Student: What surface does this nanobody cover on its target, a 3'-5' exoribonuclease from Flavobacteriaceae?

The target sequence is: MNISFDLETLGNTHNAPIVQIGACKFENNGNITSTFSRTVIIEDLDNYNLTPDYSTINWWLKQDSEAIEQVFGEYSIKYSLKHALEDFKKWVGNDEFNIWSHASFDPPVLKNNLKAVGIEPFIHYRLFKDLRTLKELAGNPEVKREGKHHVAIDDAIYQAELISKCFKILNYSDRVSSAF

The starting nanobody is: QVQLVESGGGSVQAGGSLRLSCAASGYTSDIHVMGWFRQAPGKEREGVAALSTIIKKTYYADSVKGRFTVSLDNAKNTVYLQMNSLKPEDTALYYCAADLIQYENPLPEENYDYWGQGTQVTVSA

Here is the predicted structure of the unmutated complex.
């Protein structure tokens, strides 16, 4: 079992505040079996020692209006950062998995946001796998983009499709790192 | 919030057909899954069918496979349950439900936060 996750943030450092979490569970063949999305109440982020940056905020103001609306608009149901992360922990569960992302950014950001809200890290660091490395080993394959850029669930699904294509190219065996 | 309104219930003879509708309103873009549930008198509520709005996949309880079909009209934010070859044991109060997270098995009722008021289906012998 694999998890793909993506974070949308208000910063470009590891202490960036999370504004949206998107994730899916998928099998090595690319079959997606579960989906997760949570959008964060921006005002709640003032309660925590997290560091937004103005260049990232300015970058958001230039993105496509549909992405801005889904992440920041009033038509999305929003949660406190803590509640969103508690729901993510519950959704991840206790099954064996590898969890895929841009591992130089998303896992450290997740860890810092968990610490900020007082939630103990719940994913063993060995379970985090890097999509960029996998993609390079598979020869940088391409997958058709169907969702909206910078909407976390759509990015997570795109990543899962890319990862499963890489698995097929590499004849990847279904192994899960120990979580102890 | 998300609001769900069911319609299309009624009485039909065994072997007949009905189509239930569930119109969603409010924060509908956040919905990942919509499901149909039913509760017969004196029984626990059970999952009947579900549709992922993200994955575009359908799920059915074994008791209704091949007889019931769930579908979605995105333009109207409306999910349908087409019920064919109805049996007296299909008699129940049918509920529409929705959730913002899809678990691997979307038929358990505990996975749903938003519920309609229900519509009665009665199948006479």
């Amino acid at each position: 079992m694999n998890i793909s996750f993506d974070l949308e943030t208000l910063g470009n450092t590891h202490n960036a505040p999370i504004v949206q979490i998107g994730a899916c569970k998928f099998e090595n063949n690319g079959n997606i079996t579960s989906t997760f999305s949570r959008t964060v109440i921006i005002e709640d982020l003032d309660n925590y020692n997290l560091t937004p940056d103005y260049s990232t905020i300015n970058w958001w103001l230039k993105q496509d209006s549909e992405a801005i609306e889904q992440v920041f608009g009033e038509y999305s149901i929003k949660y406190s950062l803590k509640h969103a992360l508690e729901d993510f922990k519950k959704w991840v569960g206790n099954d064996e998995f590898n969890i895929w992302s841009h591992a130089s950014f998303d896992p450290p950001v997740l860890k810092n946001n968990l610490k900020a809200v007082g939630i103990e890290p719940f994913i063993h660091y060995r379970l985090f796998k890097d999509l960029r490395t996998l993609k390079e080993l598979a020869g940088n394959p391409e997958v058709k983009r169907e969702g909206k850029h910078h909407v976390a669930i759509d990015d997570a699904i795109y990543q899962a499709e890319l990862i499963s294509k890489c698995f097929k190219i590499l004849n990847y065996s279904d192994r899960v790192s120990s979580a102890f | 919030q998300v609001q769900l309104v069911e319609s299309g219930g009624g009485s039909v003879q065994a072997g007949g057909s009905l189509r239930l509708s569930c119109a969603a309103s409010g924060y509908t873009s956040d919905i990942h899954v919509m499901g149909w549930f039913r509760q017969a008198p004196g029984k626990e509520r059970e999952g009947v069918a579900a549709l992922s709005t993200i994955i575009k996949k359908t799920y059915y309880a074994d008791s209704v496979k091949g007889r019931f079909t769930v579908s979605l009209d995105n333009a109207k934010n409306t999910v349908y349950l087409q019920m064919n070859s109805l049996k007296p044991e299909d008699t129940a109060l049918y509920y529409c439900a929705a959730d913002l997270i899809q678990y691997e098995n979307p038929l358990p009722e505990e996975n749903y936060d938003y519920w309609g008021q229900g519509t009665q289906v009665t199948v006479s012998a």

Tutor: It covers a strand and the loops and helices beside it. All structures and binding effects here are computed, not measured. Numbering runs sequentially along each chain, without an antibody scheme.

Student: Does mutating the binder with T53S and E104P sacrifice binding strength?

Tutor: Yes, a great deal of predicted strength is sacrificed, so the starting design remains the current lead. Binder Thr53 has no steady contact, while Glu104 rests against target Thr33. The variant cannot be placed reliably. Proline may distort CDR3 by restricting its backbone, but either mutation could be responsible.

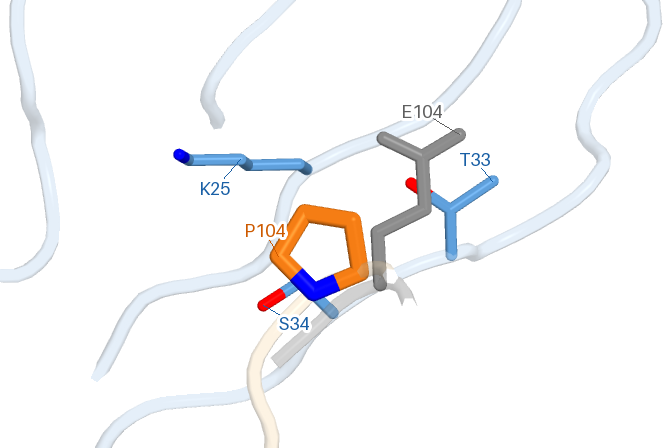
E104P near target Lys25, Thr33 and Ser34, with the old side chain gray, the new one orange and target residues blue. Only one of the repeated predictions is pictured each time, with dashes for its possible hydrogen bonds; a bond that most other predictions lack is treated as absent in the text.

Student: Is complex formation favoured or disfavoured by D30W with I101W?

Tutor: Strongly disfavoured, in the prediction, and both are dropped. Binder Asp30 hydrogen-bonds to the backbone of target Ile77, and binder Ile101 nestles against target Phe36, Arg38 and Trp91. With the tryptophans, no dependable pose emerges, perhaps because one or both are too bulky.

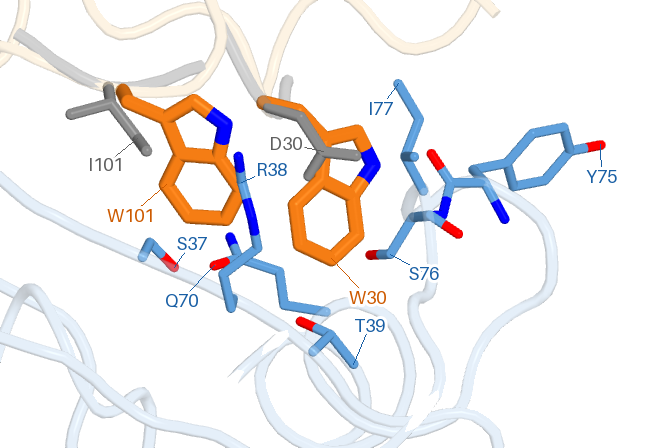
I101W and D30W, overlaid on the earlier pose, near target Ser37, Arg38, Ser76 and Ile77.

Student: Is binding better after L100Q and E104D, or not?

Tutor: Better, yes, as modelled, and this becomes the current lead. Binder Leu100 lies against target Ile77 and Tyr79. Gln100 keeps the Ile77 contact, pairs backbones with target Ser37 and hydrogen-bonds to target Arg38, which also gains a salt bridge to binder Asp99. The shorter binder Asp104 only grazes target Thr33 and Ser34, and binder Gln102 loses its bond to Ser34. A polar amide plausibly suits the arginine's surroundings better than leucine does, though neither mutation is tested alone.

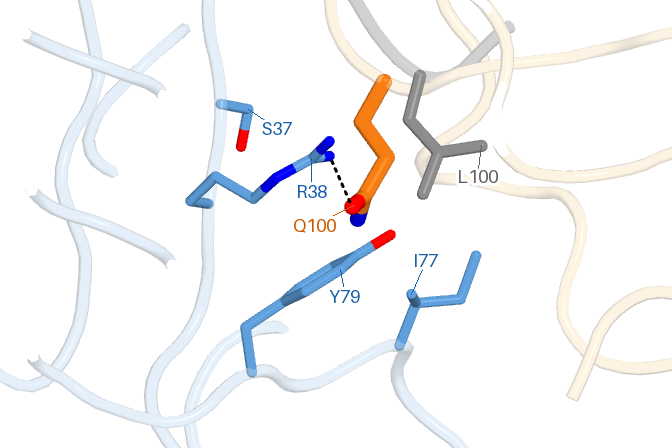
L100Q beside target Ser37, Arg38, Ile77 and Tyr79.

Student: Can you tell me whether binding gets worse or better with I54F and D104Y?

Tutor: Much worse, the model suggests, so neither is kept. Binder Ile54 touches target Thr35, while binder Asp104 hardly reaches the strand. Aromatic rings might crowd this edge, but the variant's placement is too uncertain to say.

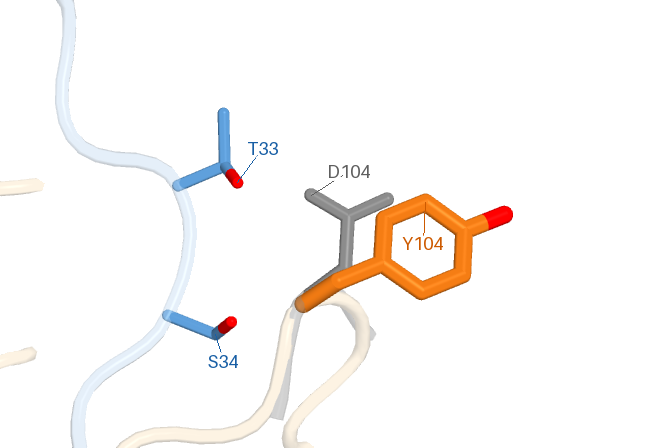
D104Y, overlaid on the earlier pose, beside target Thr33 and Ser34.

Student: Do Y27T and I55N sacrifice binding strength?

Tutor: Yes, computed strength falls, and the current lead stays. Binder Tyr27 leans on target Tyr75 and Ser76, whereas Thr27 holds only Tyr75, adding a hydrogen bond to its backbone. Binder Ile55 lies along target Ile32 through Thr35, and Asn55 trades that for a bond to the Ile32 backbone. The new bonds apparently fail to repay the lost packing.

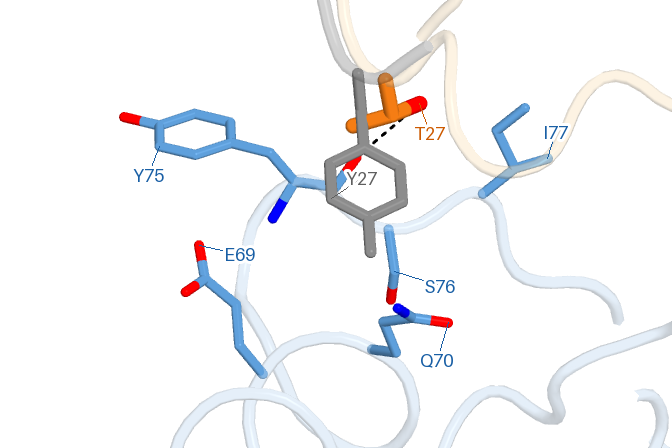
Y27T near target Glu69, Gln70, Tyr75, Ser76 and Ile77.

Student: Is the complex favoured or disfavoured by Y27H with I55R?

Tutor: Heavily disfavoured, by prediction, so both are discarded. The same packing is at stake, and now no trustworthy pose appears. A long, charged arginine may sit poorly by nonpolar target Ile32, though the histidine could also contribute.

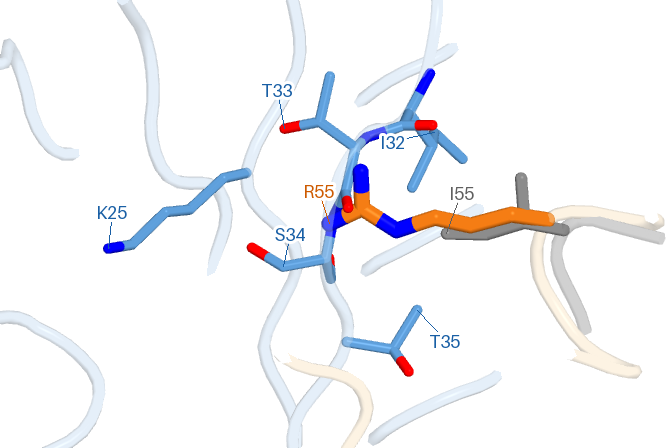
I55R, overlaid on the earlier pose, near target Lys25 and Ile32 through Thr35.

Student: Is binding better after I55L and Q102N, or not?

Tutor: Yes, predicted binding improves, and both join the current lead. Binder Leu55 keeps nonpolar contact with target Ile32 and Thr35. Binder Asn102 retains the backbone pairing with Thr35 and restores a backbone hydrogen bond to target Ser34. Binder Tyr27, Asp30 and Ile54 gain contact with target Gln70, Ile77 and Ile157 respectively, while binder His32 lets go of Thr35 and Ser37 on the target. The loops seem to settle differently, and I can't divide the credit.

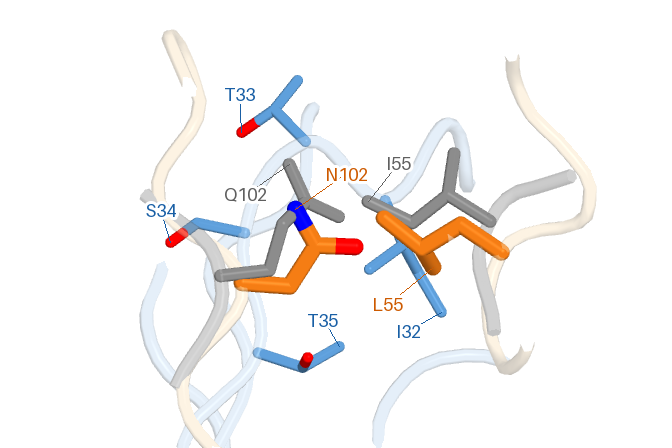
I55L and Q102N along target Ile32, Thr33, Ser34 and Thr35.

Student: Does binding get worse or better with the D30L, D104S variant?

Tutor: Most likely neither, as computed, so the current lead is retained. Binder Leu30 cannot make aspartate's hydrogen bond to the target Ile77 backbone, and rests on target Gln70 and Ser76 instead. Binder Ser104 merely brushes target Thr33 and Ser34, and binder Gln100 loses its bond to target Arg38. New packing may offset these losses.

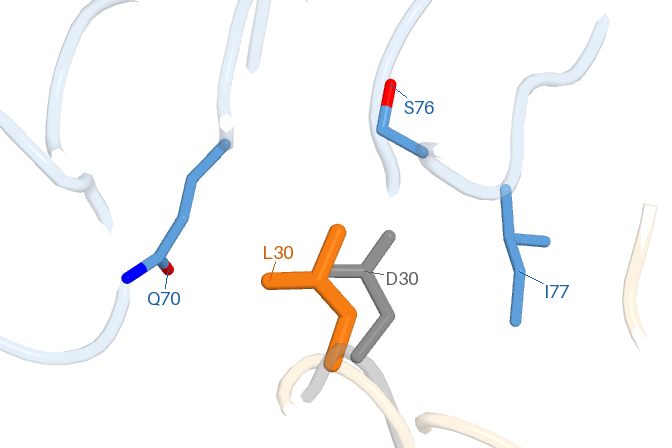
D30L beside target Gln70, Ser76 and Ile77.

Student: Do Y27N and I54M cost binding strength?

Tutor: Yes, the predicted cost is large, and neither carries forward. Binder Tyr27 spans target Glu69, Gln70, Tyr75 and Ser76, but Asn27 reaches only Tyr75 and Ser76. Binder Ile54 sits against target Thr35 and Ile157, which flexible Met54 only skims. Both changes appear to loosen the fit.

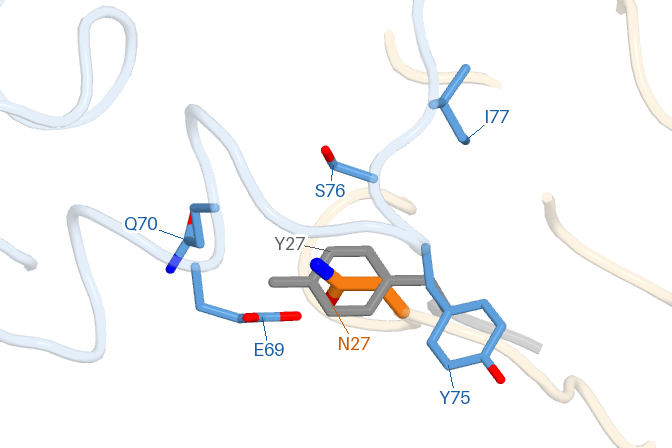
Y27N among target Glu69, Gln70, Tyr75, Ser76 and Ile77.

Student: Is complex formation favoured or disfavoured by Q100L with N102Q?

Tutor: Sharply disfavoured in the model, so these reversions are rejected. Binder Leu100 still touches target Ile77 but lacks the hydrogen bonds to target Ser37 and Arg38. Binder Gln102 stays paired with target Thr35, exchanging its bond to target Ser34 for one to Trp91. Binder Tyr27 also slips off target Glu69 and Gln70. Poorer alignment along the strand is a plausible cause.

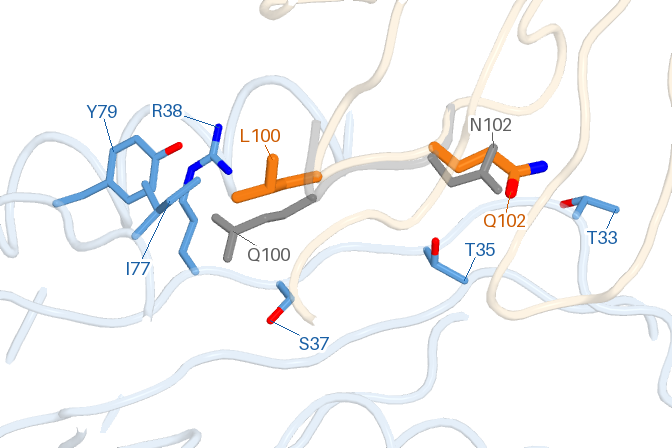
Q100L and N102Q near target Thr35, Ser37, Arg38 and Ile77.

Student: Is binding better after Y27Q and D113T, or not?

Tutor: It's predicted to be far worse, leaving the current lead in place. Binder Gln27 bonds to the target Glu74 backbone and touches target Tyr75 and Ile77, but gives up the ring's other contacts. Binder Asp113 forms a salt bridge with target Arg38 and a hydrogen bond with target Tyr79; Thr113 makes neither, and binder Asp99 loses its bridge too. Removing a negative charge near target Asp87 seemingly cannot compensate.

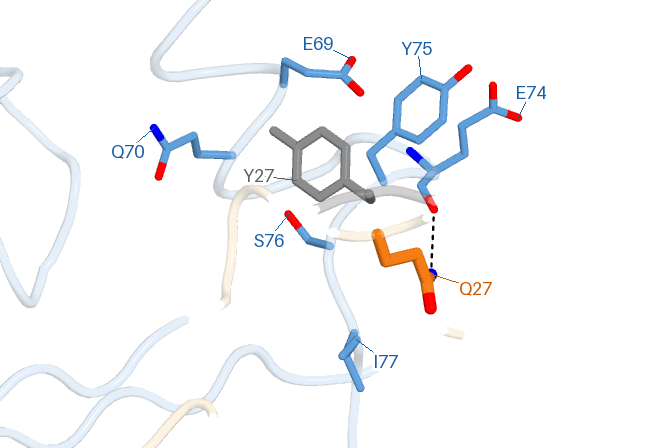
Y27Q near target Glu69, Gln70, Glu74, Tyr75 and Ile77.

Student: Can you tell me whether Y103R with Y114Q makes binding worse or better?

Tutor: Far worse is the expectation, and both are set aside. Binder Tyr103 lies against target Trp91, while binder Tyr114 contacts target Ile77 and hydrogen-bonds to target Tyr79. The variant finds no convincing pose, possibly because flexible polar chains replace broad rings at nonpolar surfaces.

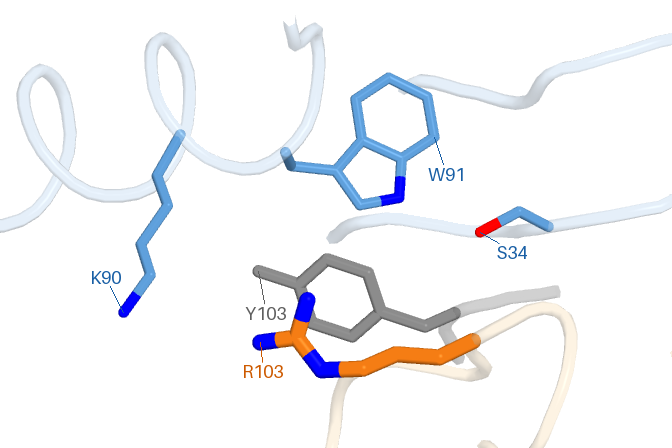
Y103R near target Ser34, Lys90 and Trp91.

Student: Does Q100L with N102G sacrifice binding strength?

Tutor: Yes, modelled strength drops steeply, and the current lead holds. Binder Gly102 preserves the backbone bonds to target Ser34 and Thr35, while binder Leu100 again lacks those to target Ser37 and Arg38. That recurring loss points toward Gln100 mattering, although glycine's flexibility may carry its own cost.

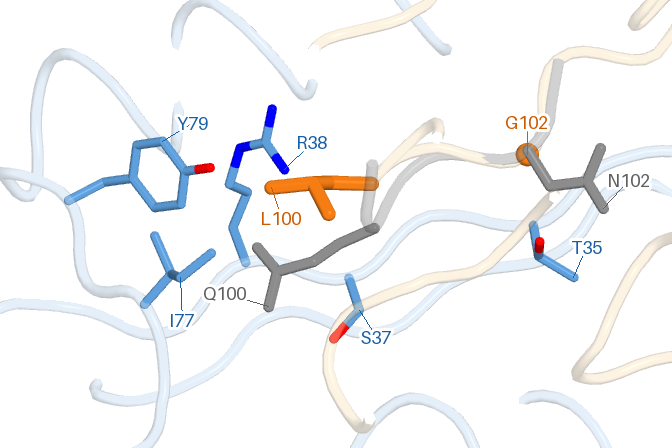
Q100L and N102G beside target Thr35, Ser37, Arg38 and Ile77.

Student: Do D30W and D104L favour or disfavour the complex?

Tutor: They greatly disfavour it, according to the prediction, and neither is adopted. Binder Asp30 holds target Ile77 and binder Asp104 touches target Thr33, but neither replacement makes lasting contact. Binder Gln100 also parts from target Arg38 and Ile77, suggesting that the larger nonpolar groups disturb the wider fit.

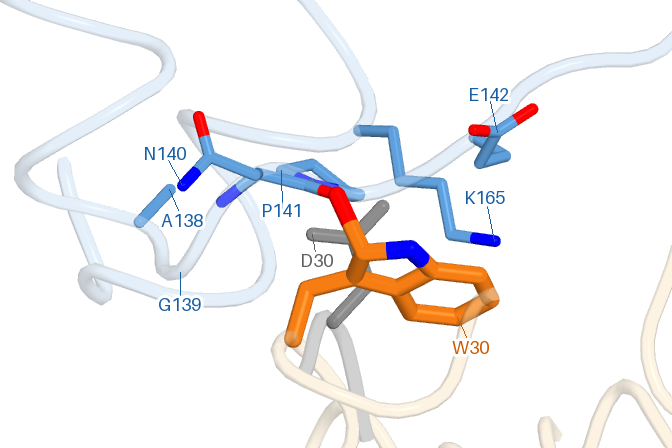
D30W, with the old binder overlaid on the new pose, near target Ala138 through Glu142 and Lys165.

Student: Is binding better after Y103F and D104K, or not?

Tutor: No, computed binding is worse, so the current lead stands. Binder Phe103 meets target Trp91 as tyrosine does, while binder Lys104 scarcely reaches target Thr33 and Ser34. Binder Asp30 also loses its bond to the target Ile77 backbone. Charge reversal or the missing hydroxyl could matter; the contacts don't settle it.

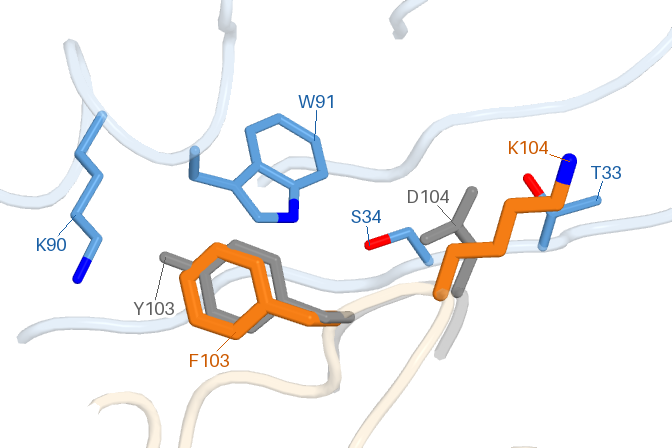
Y103F and D104K near target Thr33, Ser34, Lys90 and Trp91.

Student: Does binding get worse or better with I101P and N102S?

Tutor: Much worse, most likely, since no reliable complex is predicted, and both are dropped. Binder Ile101 fits against target Phe36, Arg38 and Trp91, between the binder residues that pair with the target strand. Proline could spoil both that packing and the backbone geometry, though serine's share is unknown.

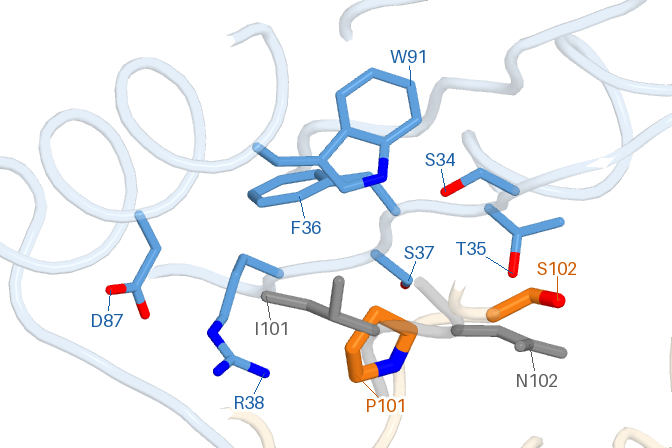
I101P and N102S, overlaid on the earlier pose, near target Ser34 through Arg38 and Trp91.

Student: Which design is best overall?

Tutor: The one carrying I55L, L100Q, Q102N and E104D. It is predicted to bind far better than the start, with a confidently modelled interface.

Its sequence is: QVQLVESGGGSVQAGGSLRLSCAASGYTSDIHVMGWFRQAPGKEREGVAALSTILKKTYYADSVKGRFTVSLDNAKNTVYLQMNSLKPEDTALYYCAADQINYDNPLPEENYDYWGQGTQVTVSA

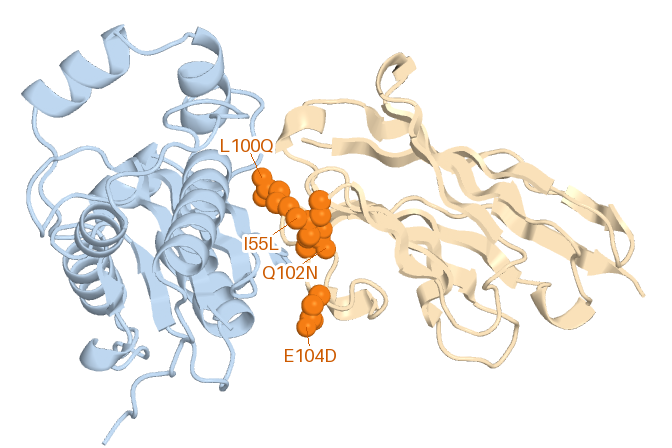
The whole final complex, with the target pale blue, the binder pale orange and side chains that differ from the start as orange spheres.

Student: What does this target want from a binder?

Tutor: The predictions favour a CDR3 whose backbone pairs with the target strand at Thr35 and Ser37, using binder Asn102 and Gln100 with hydrophobic Ile101 between them. They favour acidic binder Asp99 and Asp113 around target Arg38, and aromatic rings at binder positions 27, 103 and 114, against target Tyr75, Trp91 and Ile77 respectively. In CDR2, branched nonpolar Ile54 and Leu55 suit the patch around target Thr35.

Because the mutations come in pairs, individual preferences remain inferences. Still, the predictions discourage proline in this stretch of CDR3, tryptophan at binder 30 or 101, smaller polar residues at 27, polar ones at 55, and large nonpolar or positive ones at 104. They favour adding hydrogen bonds along the strand while keeping the packing around it.